The target was a GIY-YIG nuclease family protein from Lactobacillaceae: MPTFDLKEPIIYKTDYNVETAGQLDNKIREKYVQDQEKRMLLTEYPTVYVINDPIDKKESQYTVYVGETNDIQRRTLQHLDADPKKRDDFFNFKNSKNVSMYVIGHEHFNKSMTLDIENRLMQYLSSVPAVKHLNNRRHNDQNKYYDSTEFDALFDQIWKKLGRNNKRLFPAL

The starting nanobody, numbered sequentially along its chain, was: QVQLVETGGGLVQPGGSLRLSCTASGFTVSDQSMTWYRQAPGKQRELVAVILKSDSSINYTDSVRGRFTISRDNTKNMVYLQMNSLKPEDTAVYYCNVLTEDSWGQGTQVTVSS

Folding the sequences together gives this model.
Amino acid sequence: MPTFDLKEPIIYKTDYNVETAGQLDNKIREKYVQDQEKRMLLTEYPTVYVINDPIDKKESQYTVYVGETNDIQRRTLQHLDADPKKRDDFFNFKNSKNVSMYVIGHEHFNKSMTLDIENRLMQYLSSVPAVKHLNNRRHNDQNKYYDSTEFDALFDQIWKKLGRNNKRLFPAL
Amino acid sequence: QVQLVETGGGLVQPGGSLRLSCTASGFTVSDQSMTWYRQAPGKQRELVAVILKSDSSINYTDSVRGRFTISRDNTKNMVYLQMNSLKPEDTAVYYCNVLTEDSWGQGTQVTVSS
């Protein structure tokens, strides 16, 4: 079988603000109280995240930030704590009321894979009409510690699952 | 060299109070976002309180809101956690840290027991 028996990616959606960021690990652990693996994969292992802000009342246009981290709670707090003179891309979200974030986990994520997932998400999002602003891609200097066919299959599952949550932001392409 | 040393833990009865102190060296506490974490036996470490450097906003985990207070003393280069109305479920090792740091010191033990 060229496509392996991949588990479905885990996607956790949350509001993006200081109050919810301070509770993020606890809310994830509470949601997955019966699933230790999902708790671990979202709070203690490499994840990819998508911060998104509808910039109009009809939610037809978005500012989007894609990133990766080994500690989503601390990274989210760092985003919210950014100095606008140094990290203006982080600043654009701090004072908006309708910002949300998707946190994406999978048992096969490692640093090499999360950087490439991050970059492909940005590639896809740059083609989405609803995306008005998007952060710049980073170069991945890591050796590729994953199977490329598995990567493609996993990314397709991620994009499809994101589309179930918001098909304007993550349309079929 | 950045160092953080936690003190002030101890044994206290339910409903009691403790004040934890965090002594910082190698940086100025007002220039950093500062945190308190705790870890109970058999549980993962959890954020208790944060004070952000950008606007001094403060947040607490829901289980301690209204009972605990994070603060800074810039003249002594210290961070505090005032803990009031302590409950048995607050029993843990408490750690002070800079928001961006992922290494941990010894912490200070708080035990709430009758």
């Amino acid at each position: 079988m060229p496509t392996f028996d991949l588990k479905e990616p885990i996607i956790y959606k949350t509001d993006y603000n200081v109050e919810t960021a301070g509770q993020l690990d606890n809310k994830i652990r509470e949601k997955y109280v019966q699933d230790q693996e999902k708790r671990m994969l979202l709070t203690e292992y490499p994840t990819v995240y998508v911060i998104n802000d509808p910039i109009d009342k009809k939610e037809s246009q978005y500012t989007v930030y894609v990133g990766e981290t080994n500690d989503i709670q601390r990274r989210t707090l760092q985003h919210l704590d950014a100095d606008p003179k140094k990290r203006d891309d982080f600043f654009n979200f701090k004072n908006s009321k309708n910002v949300s974030m998707y946190v994406i986990g999978h048992e096969h994520f490692n640093k090499s894979m999360t950087l490439d997932i991050e970059n492909r998400l940005m590639q896809y999002l740059s083609s989405v009409p609803a995306v008005k602003h998007l952060n710049n891609r980073r170069h991945n200097d890591q050796n590729k510690y994953y199977d490329s066919t598995e990567f493609d299959a996993l990314f397709d599952q991620i994009w499809k699952k994101l589309g179930r949550n918001n098909k304007r932001l993550f349309p079929a392409l | 060299q950045v160092q953080l040393v936690e003190t002030g833990g101890g044994l206290v009865q339910p409903g009691g109070s403790l004040r934890l102190s965090c002594t910082a060296s190698g940086f100025t506490v007002s220039d950093q976002s500062m945190t308190w974490y705790r870890q109970a036996p058999g549980k993962q470490r959890e954020l208790v309180a944060v004070i952000l450097k950008s606007d001094s906003s403060i947040n607490y985990t829901d289980s301690v809101r209204g009972r605990f207070t994070i603060s800074r003393d810039n003249t002594k280069n210290m961070v505090y956690l005032q803990m009031n109305s302590l409950k048995p479920e607050d029993t843990a090792v408490y750690y002070c840290n800079v928001l961006t740091e992922d290494s941990w010191g010894q912490g200070t033990q708080v035990t709430v027991s009758s």

All structures and outcomes here came from comparing computer predictions of the interface, not from measurements.

The first variant changed the nanobody's asparagine 59 to histidine and leucine 99 to aspartate. Asn59 had hydrogen-bonded to the target's backbone at Val18 and Glu19, while Leu99 rested against its Leu77 and Gln78. The calculation strongly disfavored the pair. No reliable binding pose emerged; burying a charge beside Leu77 may have been costly, though either mutation could be responsible.

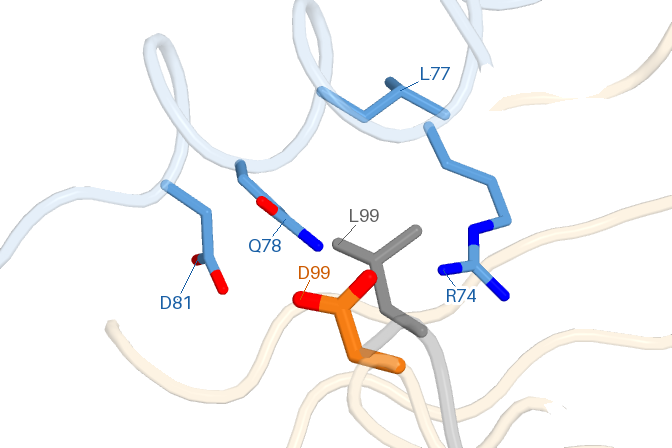
Leucine 99 to aspartate, overlaid on the earlier pose near Leu77 and Gln78, with the old side chain gray, the new one orange and target residues blue. Throughout, dashed lines are the polar contacts of just the one model drawn; the description keeps to bonds found in a majority of the models.

Next, again from the starting design, came serine 57 to glycine, at a CDR2 position that grazed target Val18. This was predicted to be harmful. Binder Ser54 lost its hydrogen bonds to target Asp81, perhaps because glycine loosened the loop.

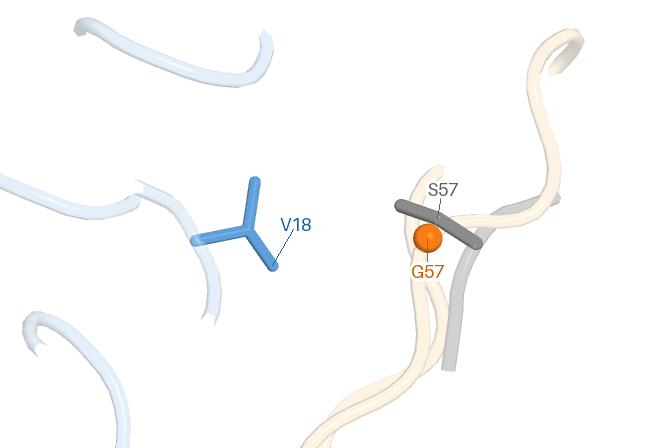
Serine 57 to glycine, near target Val18.

Leucine 52 to methionine was paired with serine 56 to glycine. Leu52 had touched target Val18 and Asp81, whereas Ser56 had no lasting contact. The combination was computed to be favorable and became the best design so far. Met52 additionally reached target Leu77 and Leu80, suggesting that a flexible hydrophobic chain suited this patch, although Gly56 may also have contributed.

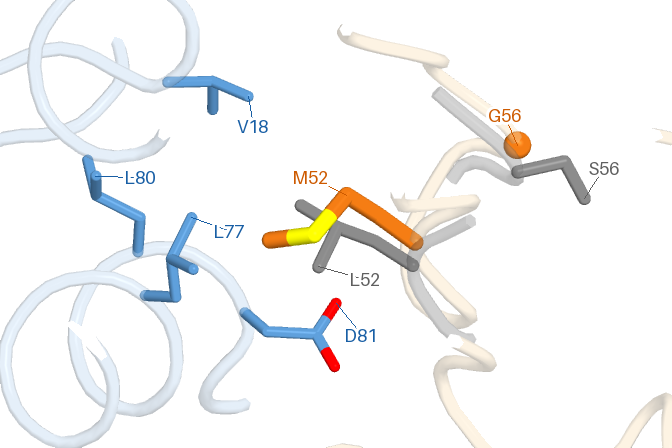
Leucine 52 to methionine and serine 56 to glycine, with target Val18, Leu77, Leu80 and Asp81.

On that background came serine 54 to glycine and serine 57 to threonine. Ser54 had hydrogen-bonded to target Asp81 and Lys94, and Ser57 brushed Val18. The variant was predicted to be very harmful. Thr57 settled against Val18, but Gly54 made no stable contact, so losing the serine hydroxyl was a plausible cause.

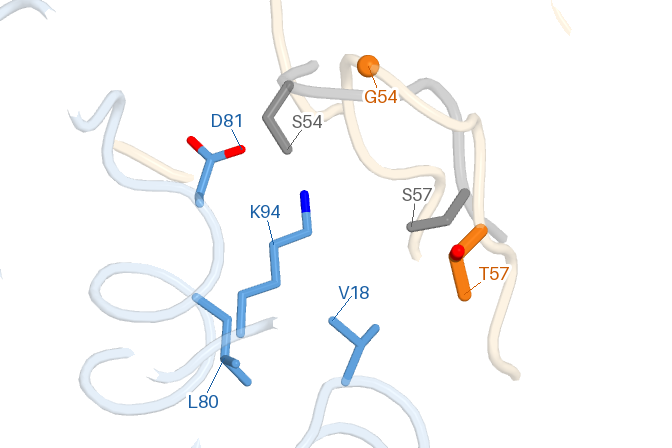
Serine 54 to glycine and serine 57 to threonine, with target Val18, Asp81 and Lys94.

In CDR3, leucine 99 to glutamate was tried with glutamate 101 to threonine. Both original residues had bonded to target Arg74 through their backbones, and Leu99 also lay against Leu77 and Gln78. The result was computed to be highly unfavorable. There was no dependable pose, again consistent with a charge being unwelcome at position 99.

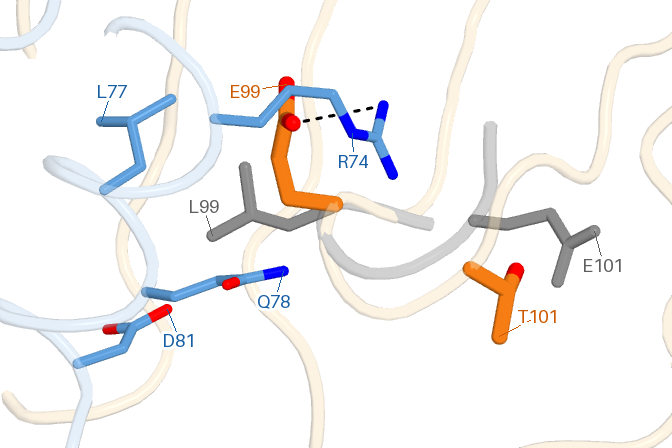
Leucine 99 to glutamate and glutamate 101 to threonine, with target Arg74, Leu77 and Gln78.

Another variant combined valine 50 to leucine with serine 57 to threonine. Val50 had lacked a consistent partner, and Ser57 only skimmed target Val18. The calculation favored this pair, and both mutations were kept. Leu50 took over the contact with target Leu77 from binder Met52, while Thr57 still hardly touched Val18. Leucine's longer reach may explain the gain, but it was not tested alone.

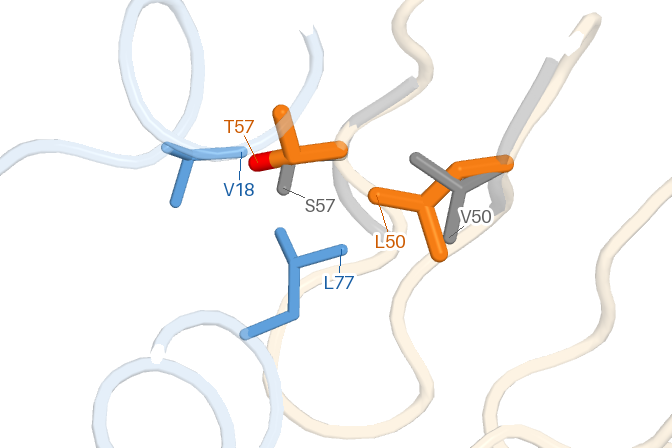
Valine 50 to leucine and serine 57 to threonine, with target Val18 and Leu77.

Methionine 52 to tyrosine then replaced a side chain nestled against target Val18, Leu80 and Asp81. It was strongly disfavored by the calculation. Tyrosine kept those neighbors, but Asp81 lost a salt bridge to binder Lys53 and a hydrogen bond to the Ser54 backbone. The rigid ring probably nudged the loop out of position.

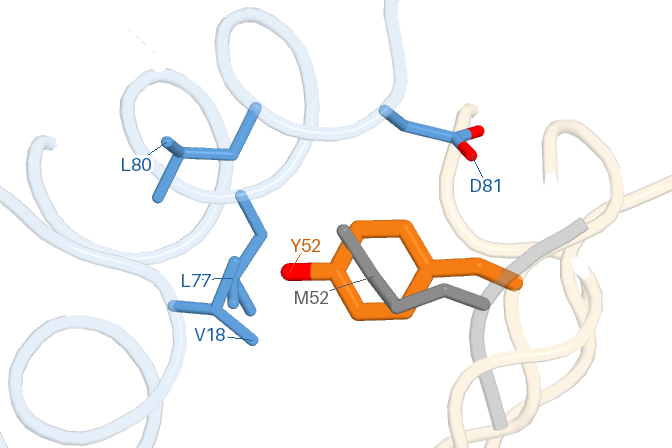
Methionine 52 to tyrosine, among target Val18, Leu80 and Asp81.

Aspartate 102 to glutamate lengthened a CDR3 residue lying near the like charge of target Asp71. The mutation was predicted to be harmless but of no clear benefit, and was not kept. Glu102 formed a salt bridge with target Arg74 yet remained near Asp71, so any repulsion presumably persisted.

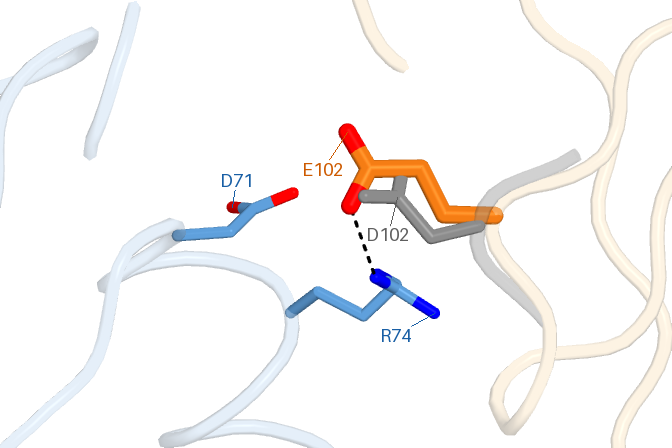
Aspartate 102 to glutamate, beside target Asp71 and Arg74.

Serine 33 to arginine came together with leucine 50 to tryptophan. Ser33, in CDR1, had hydrogen-bonded to target Asp81, and Leu50 had touched Leu77. The pair was computed to be very unfavorable. The nanobody could not be placed with confidence, possibly because two much larger side chains overcrowded the interface.

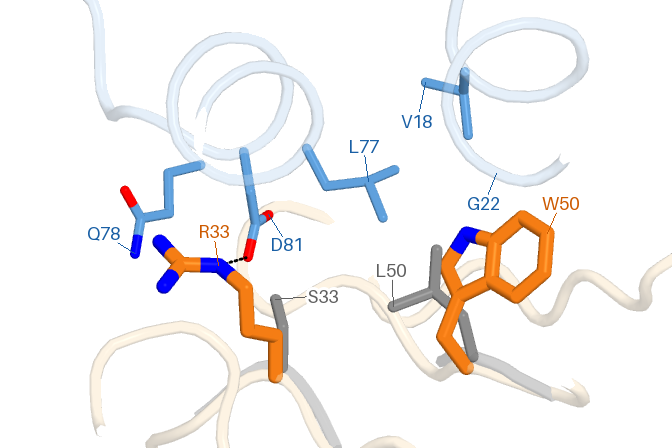
Serine 33 to arginine and leucine 50 to tryptophan, with target Leu77 and Asp81.

Asparagine 59 to methionine removed an amide that lay against target Glu19 and hydrogen-bonded to it. This was predicted to be helpful and joined the best design so far. Met59 stretched along the target helix over Val18, Glu19 and Gly22, and binder Asp62 gained contacts with target Gln23. Glycine leaves a helix surface exposed, and covering it was apparently worth more than the hydrogen bond.

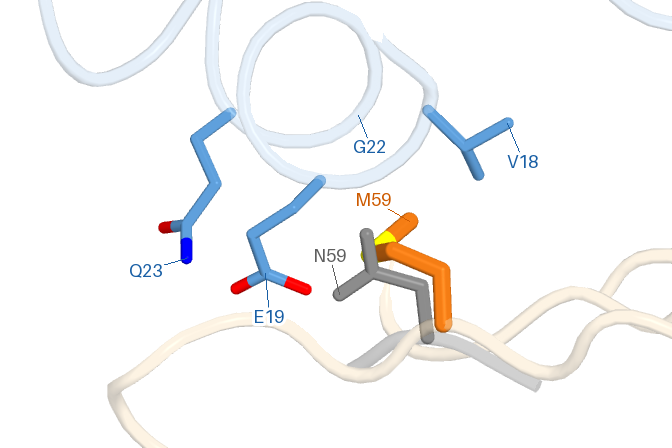
Asparagine 59 to methionine, along target Val18, Glu19, Gly22 and Gln23.

The following variant changed methionine 59 to histidine and leucine 99 to histidine, altering both that helix contact and the one with target Leu77 and Gln78. The calculation disfavored it heavily. No trustworthy pose remained; polar rings may have been poor substitutes at either hydrophobic contact.

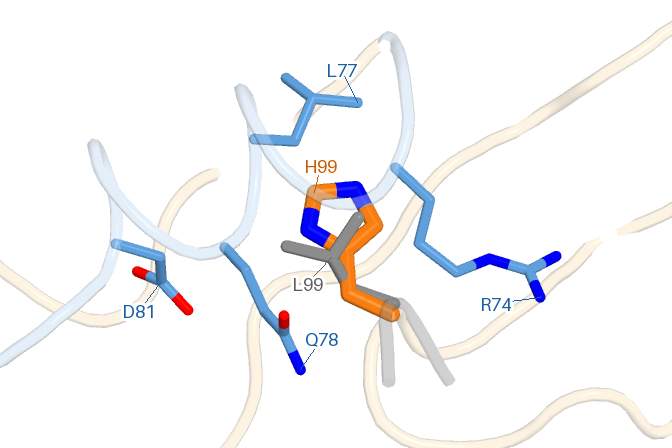
Leucine 99 to histidine, near target Leu77 and Gln78.

Methionine 52 to phenylalanine was combined with serine 54 to glycine. Met52 had contacted target Val18, Leu77, Leu80 and Asp81, and Ser54 had hydrogen-bonded to Asp81. The variant was computed to be unfavorable. Phe52 missed Leu77 and Gly54 let go of Asp81, and either loss could account for the result.

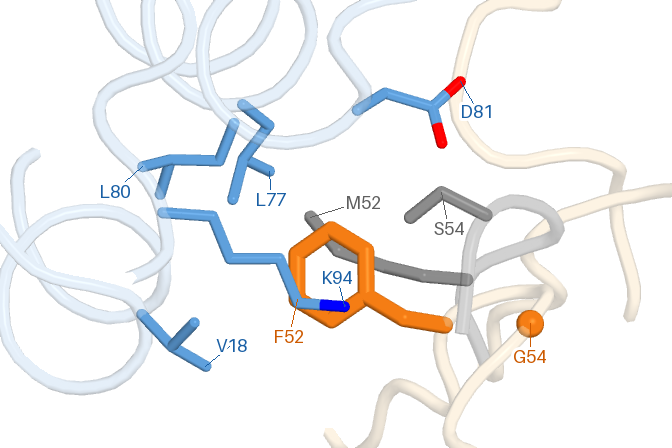
Methionine 52 to phenylalanine and serine 54 to glycine, with target Val18, Leu77, Leu80 and Asp81.

Serine 54 to alanine and methionine 59 to asparagine changed the residues facing target Asp81 and the helix around Glu19, respectively. Together they were predicted to be harmful. Ala54 scarcely reached Asp81, and Asn59 offered a hydrogen bond to the Val18 backbone in place of methionine's broad contact. The earlier comparison at position 59 suggests that this reversal caused at least part of the decline.

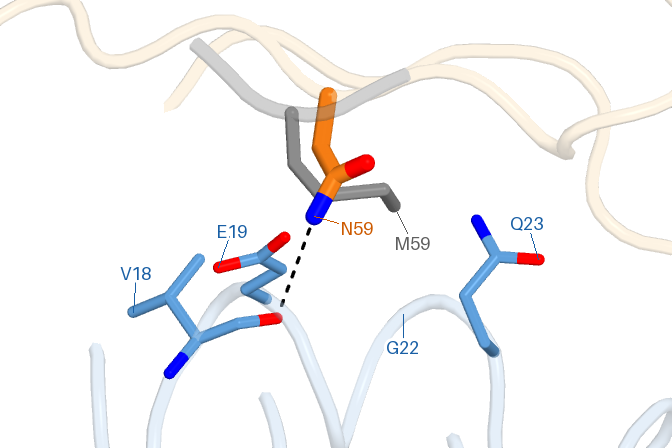
Methionine 59 to asparagine, beside target Val18, Glu19 and Gly22.

Leucine 99 to glutamine was tried alone, at the contact with target Leu77 and Gln78. It was computed to be strongly unfavorable. Gln99 still touched Leu77 and made a backbone hydrogen bond to target Arg74, but lost Gln78. This isolated mutation supported the inference that position 99 needed a hydrophobic side chain, since even an uncharged polar one fared badly.

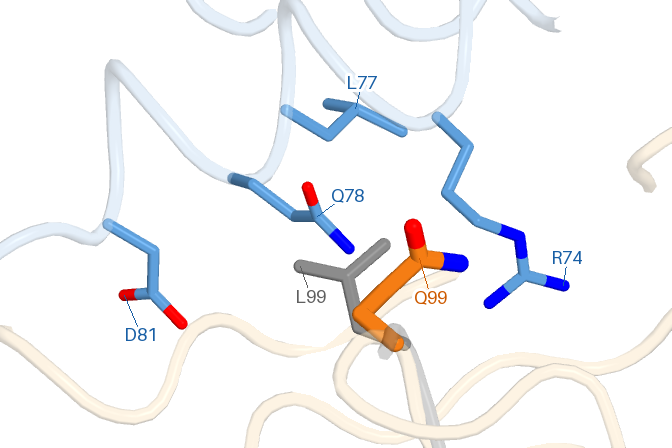
Leucine 99 to glutamine, with target Arg74, Leu77 and Gln78.

Serine 33 to tyrosine and serine 54 to arginine replaced two hydrogen-bond partners of target Asp81. The pair was predicted to be very harmful. It gave no credible pose: although arginine can pair with aspartate, there was probably too little room for such bulky residues.

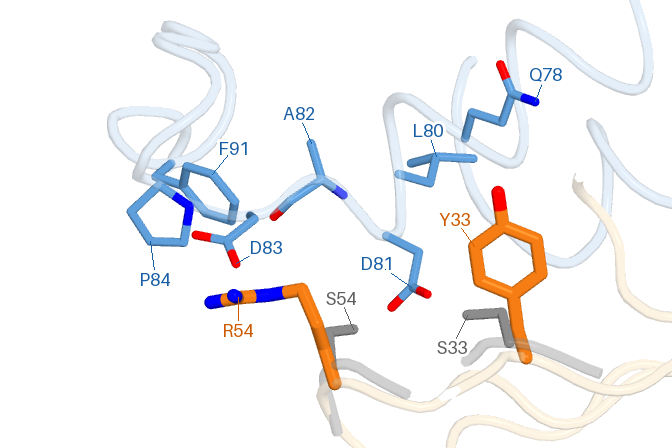
Serine 33 to tyrosine and serine 54 to arginine, around target Gln78, Leu80 and Asp81.

The best design overall carried valine 50 to leucine, leucine 52 to methionine, serine 56 to glycine, serine 57 to threonine and asparagine 59 to methionine, all in CDR2. It was strongly favored over the start by the calculation, with a confidently predicted interface.

Its sequence was: QVQLVETGGGLVQPGGSLRLSCTASGFTVSDQSMTWYRQAPGKQRELVALIMKSDGTIMYTDSVRGRFTISRDNTKNMVYLQMNSLKPEDTAVYYCNVLTEDSWGQGTQVTVSS

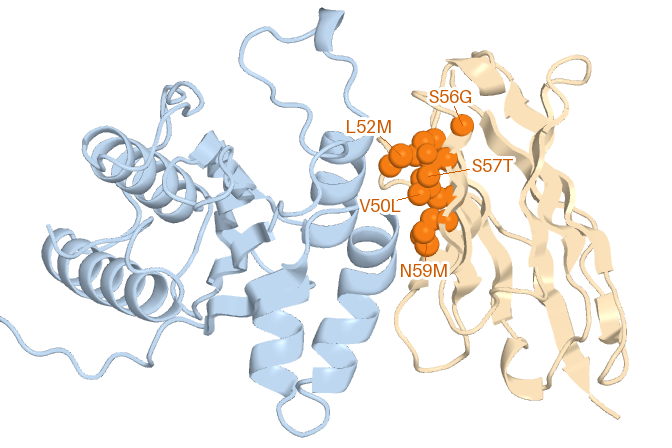
The final complex, with the target pale blue, the binder pale orange and side chains that differ from the start as orange spheres.

For this target, the predictions favor hydrophobic, nonaromatic side chains against the helices. Binder Met52 covers target Val18, Leu77 and Leu80, binder Met59 covers Val18, Glu19 and Gly22, and binder Leu99 covers Leu77 and Gln78. They also favor small hydrogen-bond donors around target Asp81, supplied by the binder's Ser33 and Ser54. Salt bridges complete the modelled interface, including binder Asp55 with target Lys94 and either acidic residue at 102 with target Arg74.

The predictions argue against polar or charged residues at binder position 99, aromatic rings at 52 and glycine at 57. With less certainty, because those mutations came in pairs, they also discourage replacing Ser54, placing histidine at 59, or putting very large side chains at 33 and 50.